# A nanobody against a Chitiniphilus nucleotidyltransferase domain-containing protein

Target sequence (possibly one domain of the protein): MSMEISNTWRRNELKVKLESLSDRGYQERVWVEGIMPHGVVHDDFDLAVHFIFDDTDLADDIQSCIGEFLFNQYEVDCVALVVKSIDVVFDRYGINRSDGFYIKTPEWDDVVFYAGKALSKLNELDEK

Starting nanobody: EVQLVESGGGLVQAGGSLRLSCVASGIEFETHYFAWYRQPPGNERDWVATILGGSIFYADSVKGRFTVSRDNAKNTLYLQMNSLEPEDTATYYCWDIRSDIWGQGTLVTVSS

In silico complex, binder last:
């Protein structure tokens, strides 16, 4: 059990992805309407997908992220539900839909909810 | 209102077995995700196991000895604990991750 992480940059990137996944207004404004925040060249759902499924082990072996950019199993349990909620959306609708399509599905409510919950837990542990 | 109630704890000799139950109310049990944690006396909560739908994950210290199962008809999560060791002594909690609700715990004491 480690109270330290080796990759603070990746942890910060995770928090940014969780914030965007938990914010419907941001998703509509940025992902659907293309109105980027100041200083941001581009953002969409696909960047979160690549971070979770391709760039990190969050989807393939989330336990291995402990010590790298997650502190403990408590964080793993919270983040794993974000991954699971996205899997449910992809299992039902496929992976080739627009961002506007995904965010309007009933199953997207769980993505938003679990992303917010996971972000809150990461923030809580960062303050300890 | 979401409530989780653990039961089945008690005193058991090393090598023995116990089955813990966690009964949930106020939720649609089938759509929720759960974990078992334990808190040894004077220590922090330790992860035991997590059930995510059909996938179940165990801490290395309990693999092969503990089994999680669920009975959706009874809104109940189970933890079967076999080959108990004194190091398994703890208060055991179930956690509904979706609602962020914990049970009040059930004490397991494993004597040598």
């Amino acid at each position: 059990m480690s109270m330290e992480i080796s990759n603070t940059w990746r942890r910060n990137e995770l928090k940014v992805k969780l914030e965007s996944l938990s914010d419907r207004g941001y998703q509509e404004r940025v992902w659907v309407e293309g109105i980027m925040p100041h200083g941001v060249v581009h953002d969409d759902f696909d960047l979160a997908v690549h971070f979770i499924f391709d760039d990190t082990d969050l989807a393939d072996d989330i336990q291995s992220c402990i010590g790298e950019f997650l502190f403990n199993q408590y964080e793993v349990d919270c983040v794993a539900l974000v991954v699971k909620s996205i899997d449910v959306v992809f299992d039902r609708y496929g992976i080739n839909r627009s961002d506007g399509f995904y965010i309007k599905t009933p199953e997207w409510d769980d993505v938003v909810f679990y992303a917010g919950k996971a972000l809150s837990k990461l923030n809580e542990l960062d303050e300890k | 209102e979401v409530q989780l109630v653990e039961s089945g704890g008690g005193l058991v000799q090393a090598g023995g077995s116990l089955r813990l139950s966690c009964v949930a109310s106020g939720i649609e049990f089938e759509t929720h995700y759960f974990a078992w944690y334990r808190q040894p006396p004077g220590n922090e909560r330790d992860w035991v196991a997590t059930i995510l739908g059909g996938s179940i994950f165990y801490a290395d210290s309990v693999k092969g000895r503990f089994t999680v199962s669920r009975d959706n008809a009874k809104n109940t999560l189970y933890l079967q604990m076999n080959s108990l060791e004194p190091e398994d002594t703890a208060t055991y909690y179930c956690w509904d991750i979706r609602s962020d609700i914990w049970g009040q715990g059930t004490l397991v004491t494993v004597s040598s």

The site is a largely helical surface on the target, including Y74, D77, L81, K84, F113, Y114 and K117. Nothing here has been made or assayed, so all structures and binding effects are predictions. Residues are numbered sequentially along each chain, without an antibody numbering scheme.

At the start, the binder's Y37 and T50 hydrogen-bond to target D77, while its W95 and I97 pack against that residue. Binder Y33, L52 and I97 surround target L81. Binder R98 and D100 form salt bridges with target D110 and K117, respectively, and the binder's W47 and W102 rest on target Q73 and Y74.

Every swap is in the binder. Each variant is built from, and compared with, the best design so far, called the incumbent.

## Contacts with target D77, L81 and K117

T50H with I97K, against the incumbent: predicted to be far weaker. The variant has no reliable docked position. In the incumbent, T50 in CDR2 hydrogen-bonds to target D77, and I97 in CDR3 lies against D77 and L81. Histidine may be too bulky for the first role, and lysine brings a charge to a partly nonpolar contact, but the two effects cannot be separated.

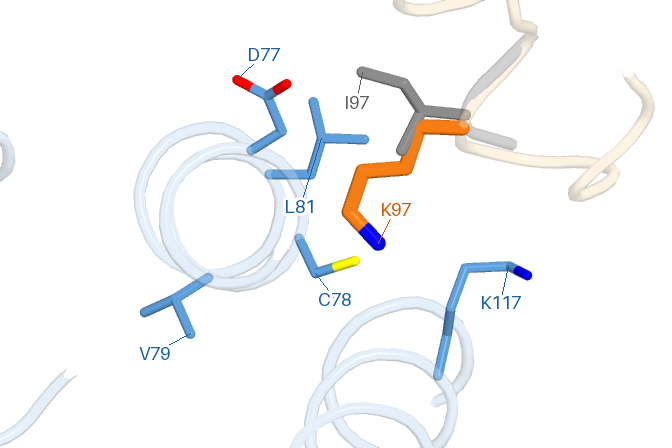
I97K laid onto the earlier design's pose near target D77, L81 and K117, with the old side chain gray, the new one orange and target residues blue. The close-ups each come from a single predicted structure, whose polar contacts are dashed; only those that persist from model to model count as bonds in the text.

All told, the Y33P, T50Q and D100N variant is expected to bind much more weakly. It finds no convincing fit, and it alters three contacts at once. Proline removes the CDR1 ring lying on target L81 and K84, glutamine lengthens the partner of target D77, and asparagine removes the charge facing target K117. Any of these could be responsible.

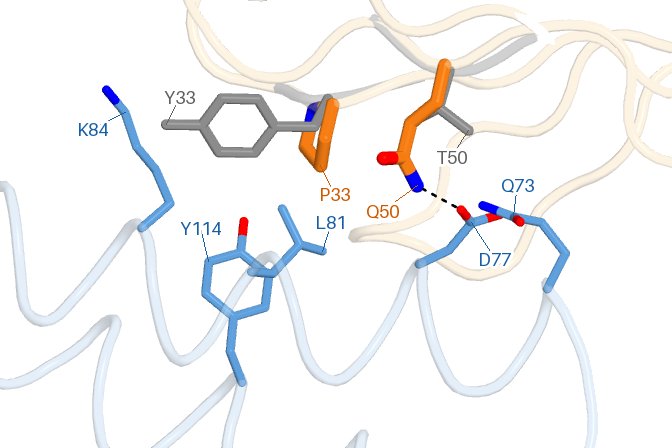
Y33P and T50Q with target D77, L81 and K84.

Per the model, D100T probably impairs recognition severely. This single CDR3 swap leaves the binding mode uncertain. Threonine can hydrogen-bond but cannot reproduce aspartate's salt bridge with target K117, which suggests that the negative charge is useful here.

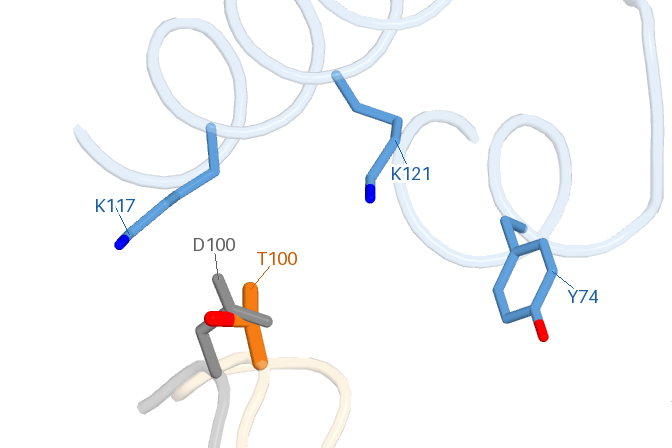
D100T with target Y74, K117 and K121.

Y33W also comes out far weaker than the incumbent in the prediction. Tyrosine packs against target L81 and K84, whereas the tryptophan variant cannot be placed with confidence. Both side chains are aromatic, so the likely difficulty is the size or shape of the double ring.

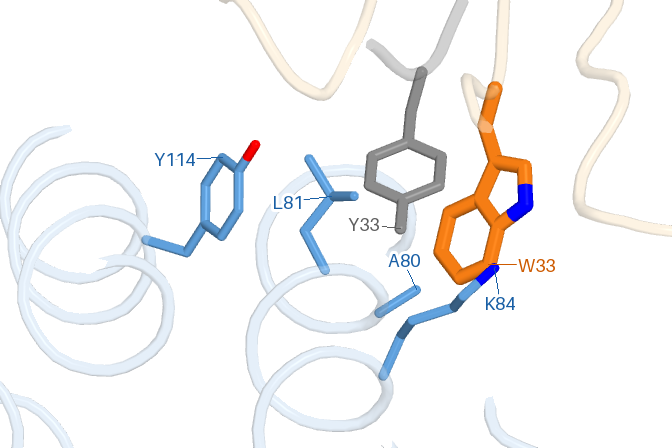
Y33W with target A80, L81 and K84.

Taken together, T50N and R98V are predicted to weaken binding. No dependable complex emerges. R98 in CDR3 pairs with target D110, packs against F113 and Y114, and hydrogen-bonds to Y114. Valine has neither its reach nor its charge, although asparagine may also disturb the hydrogen bond to target D77. The starting design remains the incumbent.

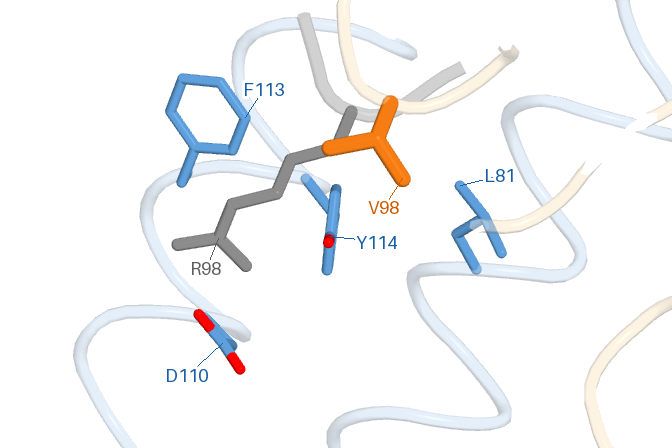
R98V with target D110, F113 and Y114.

## CDR1 and the neighboring loops

In the model, T31K with Y33H probably enhances recognition. T31 has no lasting contact with the target, and K31 only grazes Y114. H33 keeps tyrosine's packing against target L81 and K84 with a smaller ring, consistent with limited room there. These modest differences do not explain the gain or assign it to either swap. Both carry forward into the new incumbent.

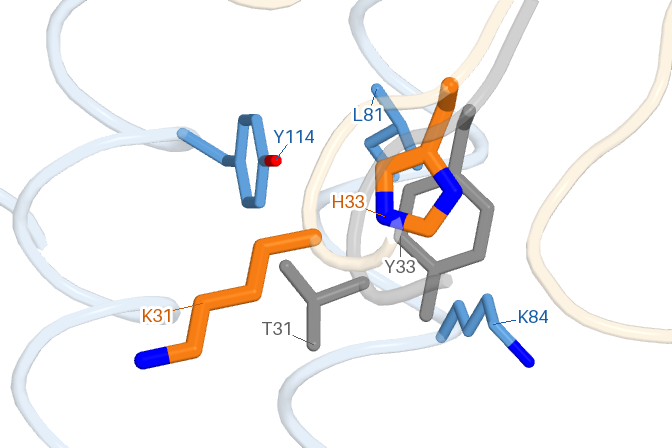
Y33H and T31K with target L81, K84 and Y114.

L52F, I97V and D100E, set against this incumbent: far weaker by prediction. The variant lacks a well-defined position on the target. The swaps enlarge one side chain touching target L81, shorten another that touches D77 and L81, and lengthen the acid that now only brushes K117. Each keeps its broad chemical character, so geometry may be at fault, though it is unclear where.

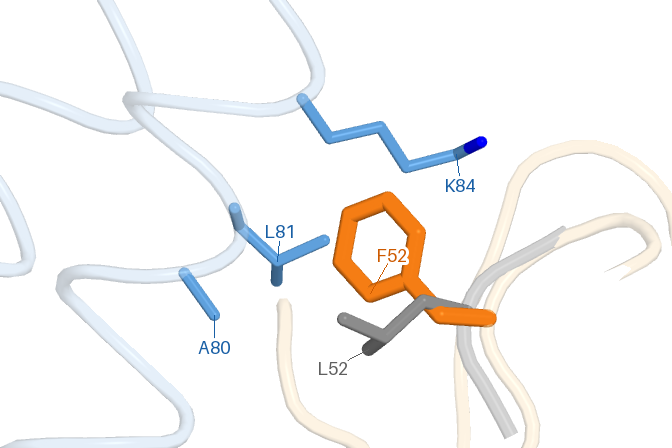
L52F laid onto the earlier design's pose near target A80, L81 and K84.

Overall, the I97L and R98Y variant is computed to bind more weakly. L97 packs against target D77 and L81 just as isoleucine does. Y98 still lies on target F113 and Y114, but loses the salt bridge to D110 and the hydrogen bond to Y114. The lost polar contacts suggest that position 98 is the cause, although neither swap is tested alone.

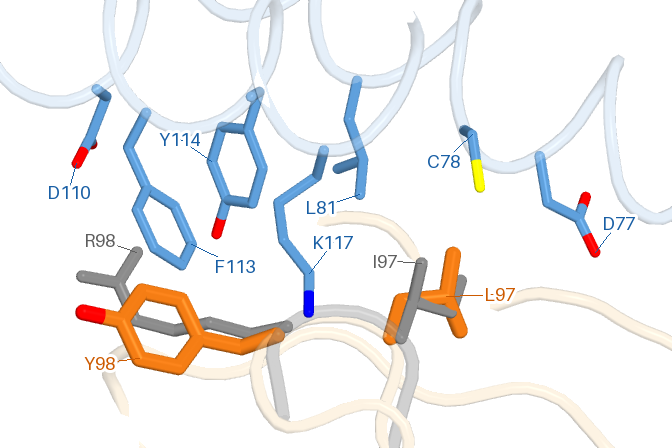
R98Y and I97L with target D77, L81, D110, F113 and Y114.

According to the model, D100L probably does serious harm to recognition. The variant has no trustworthy placement. Because D100 makes only a glancing contact with target K117 in this incumbent, the contacts alone do not account for so large a loss. As with D100T, an acid may be needed near target K117 and K121, or aspartate may help shape the loop.

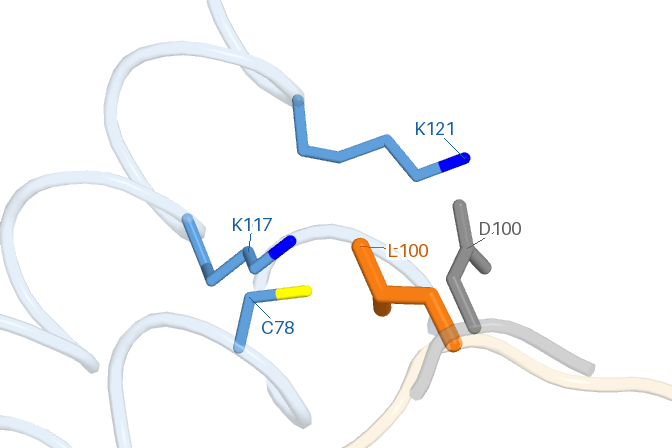
D100L with target C78, K117 and K121.

H33W, T50H and W95K versus the incumbent: a far weaker predicted interaction. No clear binding mode survives. Tryptophan at 33, beside target L81 and K84, has already fared badly alone, and histidine again replaces the threonine bonded to target D77. W95K also exchanges a broad CDR3 ring on target Y74 and D77 for a flexible, charged chain. Their shares of the loss are unknown.

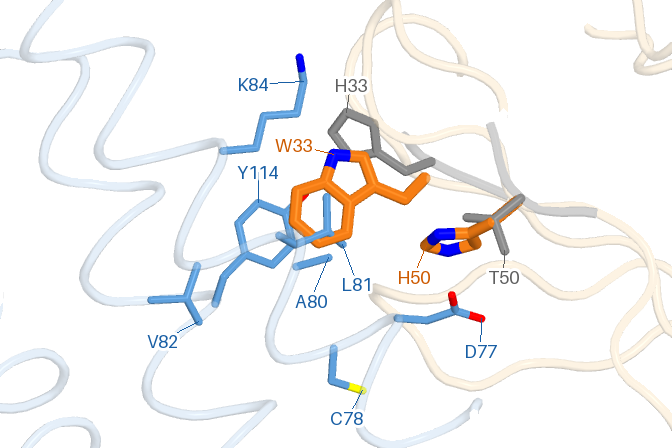
H33W and T50H laid onto the earlier design's pose near target D77, L81 and K84.

## The surfaces around target K84 and Y114

On balance, the L52I variant is predicted to bind more strongly. Leucine at this CDR2 position packs only against target L81, while isoleucine reaches K84 as well. The two are isomers, so the gain probably comes from shape, with the shifted branch fitting against the hydrocarbon portion of the lysine. L52I joins T31K and Y33H in the incumbent.

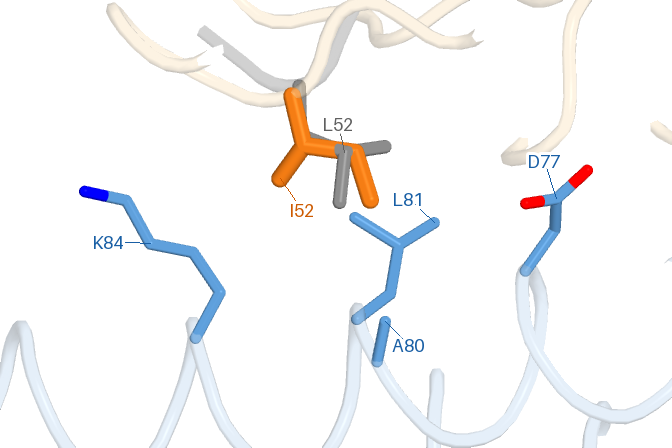
L52I with target A80, L81 and K84.

The model indicates that R98W probably impairs recognition greatly. Arginine's contacts with target D110, F113 and Y114 give way to an uncertain docking. Tryptophan might seem a natural partner for two aromatic residues, but it is wide and rigid, and this spot may suit a slender, flexible chain better. The lost charge could also contribute.

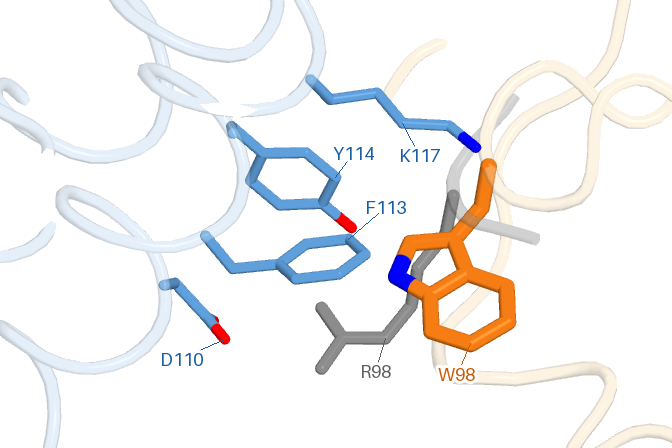
R98W with target D110, F113 and Y114.

R98Y with S99I, relative to the incumbent: expected to be far weaker. This complex is also poorly defined. Tyrosine again gives up the salt bridge to target D110, and isoleucine puts a branched, nonpolar group where serine lightly touches target K117. The loss exceeds that of I97L with R98Y, but the backgrounds differ, so S99I cannot be singled out.

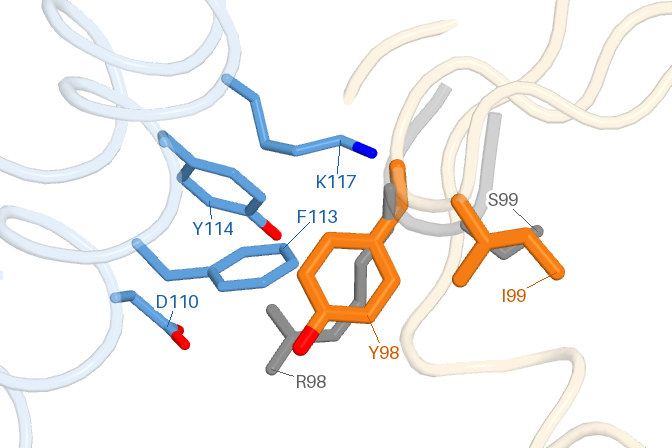
R98Y and S99I with target D110, F113, Y114 and K117.

All told, the I52F, I97L and R98M variant is predicted to bind much more strongly. F52 keeps the contacts with target L81 and K84 and adds A80, while L97 stays on D77 and L81. M98 gives up target D110 and F113, but packs against Y114 and hydrogen-bonds to it through the backbone.

The rest of the interface shifts too. Binder F57 gains packing on target Q63, and D100 packs against target K117 and regains its salt bridge. Meanwhile, binder H33 leaves target L81, Y37 loses its hydrogen bond to target D77, and W102 leaves target Y74.

Broader nonpolar coverage and a reseated CDR3 plausibly outweigh these losses, though no single swap can take the credit. The salt bridge to target D110 is evidently dispensable in this setting. F52 and L97 each appeared in a weaker variant earlier, so a poor combination need not condemn its members. All three swaps enter the incumbent.

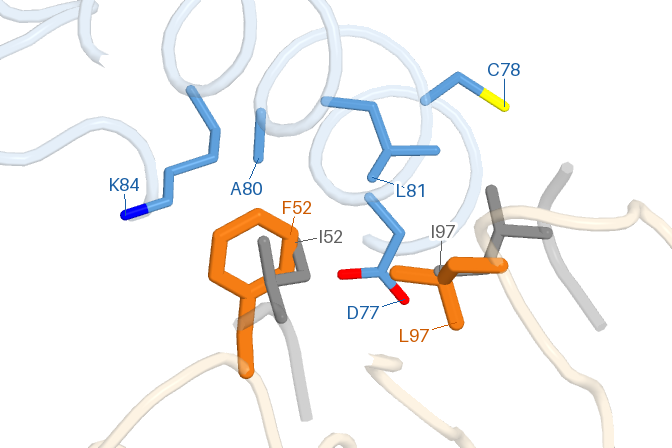
I52F and I97L with target D77, A80, L81 and K84.

## The center of the site, around target Y74 and D77

Per the model, W95M probably undermines recognition badly. W95 packs against target Y74 and D77, and with methionine the binder has no assured position. Methionine is also hydrophobic, so what it lacks is probably the broad, rigid face of the ring.

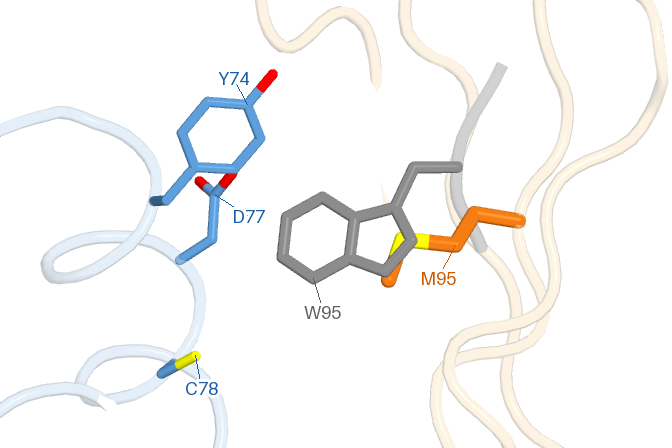
W95M with target Y74, D77 and C78.

T50V with D100E, compared with the incumbent: far weaker in the computation. The variant fails to settle convincingly on the target. Valine resembles threonine in shape but lacks the hydroxyl for bonding to target D77. Glutamate keeps the charge facing target K117 but carries it one carbon farther out. Either change could spoil a precise polar contact.

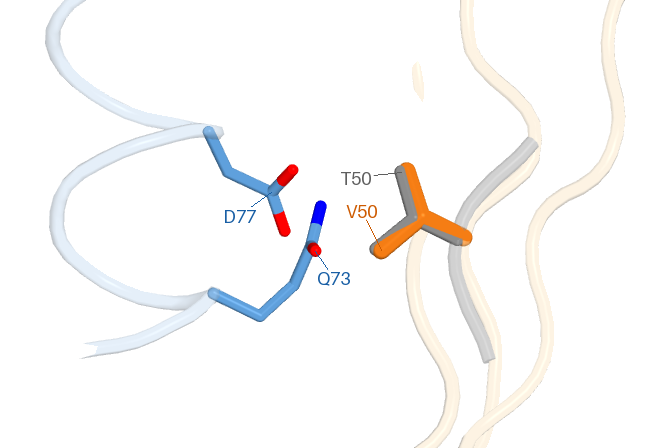
T50V laid onto the earlier design's pose near target Q73 and D77.

Altogether, the F57L, L97Q and D100L variant is expected to bind much more weakly. Its placement is unresolved. The swaps remove the CDR2 ring on target Q63, put a polar amide against target D77 and L81, and eliminate the acid paired with target K117. D100L was very damaging alone in an earlier background and may suffice to explain the result.

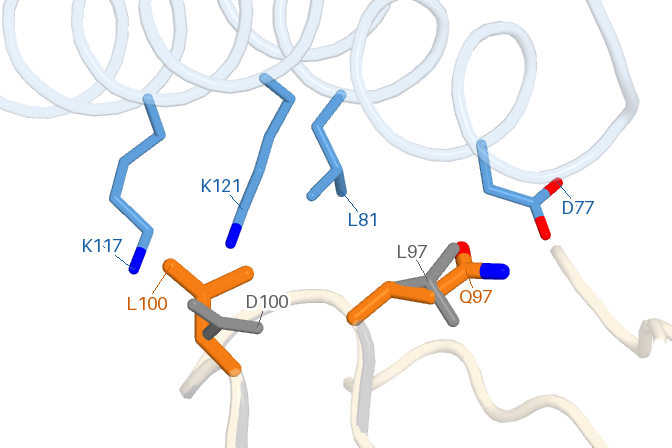
L97Q and D100L laid onto the earlier design's pose near target D77, L81 and K117.

## What this target wants

The best design carries T31K, Y33H, L52F (by way of isoleucine), I97L and R98M. It is predicted to bind far more strongly than the starting nanobody, with a confidently modelled interface.

Final nanobody: EVQLVESGGGLVQAGGSLRLSCVASGIEFEKHHFAWYRQPPGNERDWVATIFGGSIFYADSVKGRFTVSRDNAKNTLYLQMNSLEPEDTATYYCWDLMSDIWGQGTLVTVSS

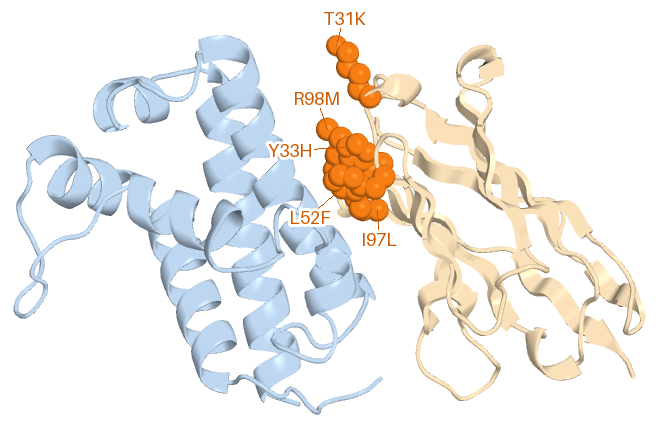
The whole final complex, with the target pale blue, the binder pale orange and side chains that differ from the start as orange spheres.

The predictions favor a binder that covers the target's helices with well-fitted nonpolar side chains. Binder W95 supplies a broad ring against target Y74 and D77, flanked by framework Y37 on Y74 and W47 on Q73. Phenylalanine at binder position 52 spans target A80, L81 and K84, and F57 meets target Q63. Leucine or isoleucine at 97 covers target D77 and L81. At 98, an unbranched, flexible chain such as methionine or arginine suits target Y114, and a positive charge is not essential.

The predictions also favor keeping two short polar side chains: binder T50 for its hydrogen bond to target D77, and D100 for its salt bridge to target K117. The evidence is firmer for D100, since T50 is only ever changed alongside other residues.

Single swaps argue against tryptophan at 33 or 98, methionine at 95, and threonine or leucine at 100. Combined swaps give weaker grounds for avoiding tyrosine at 98, polar or charged residues at 97, and even the longer acid, glutamate, at 100.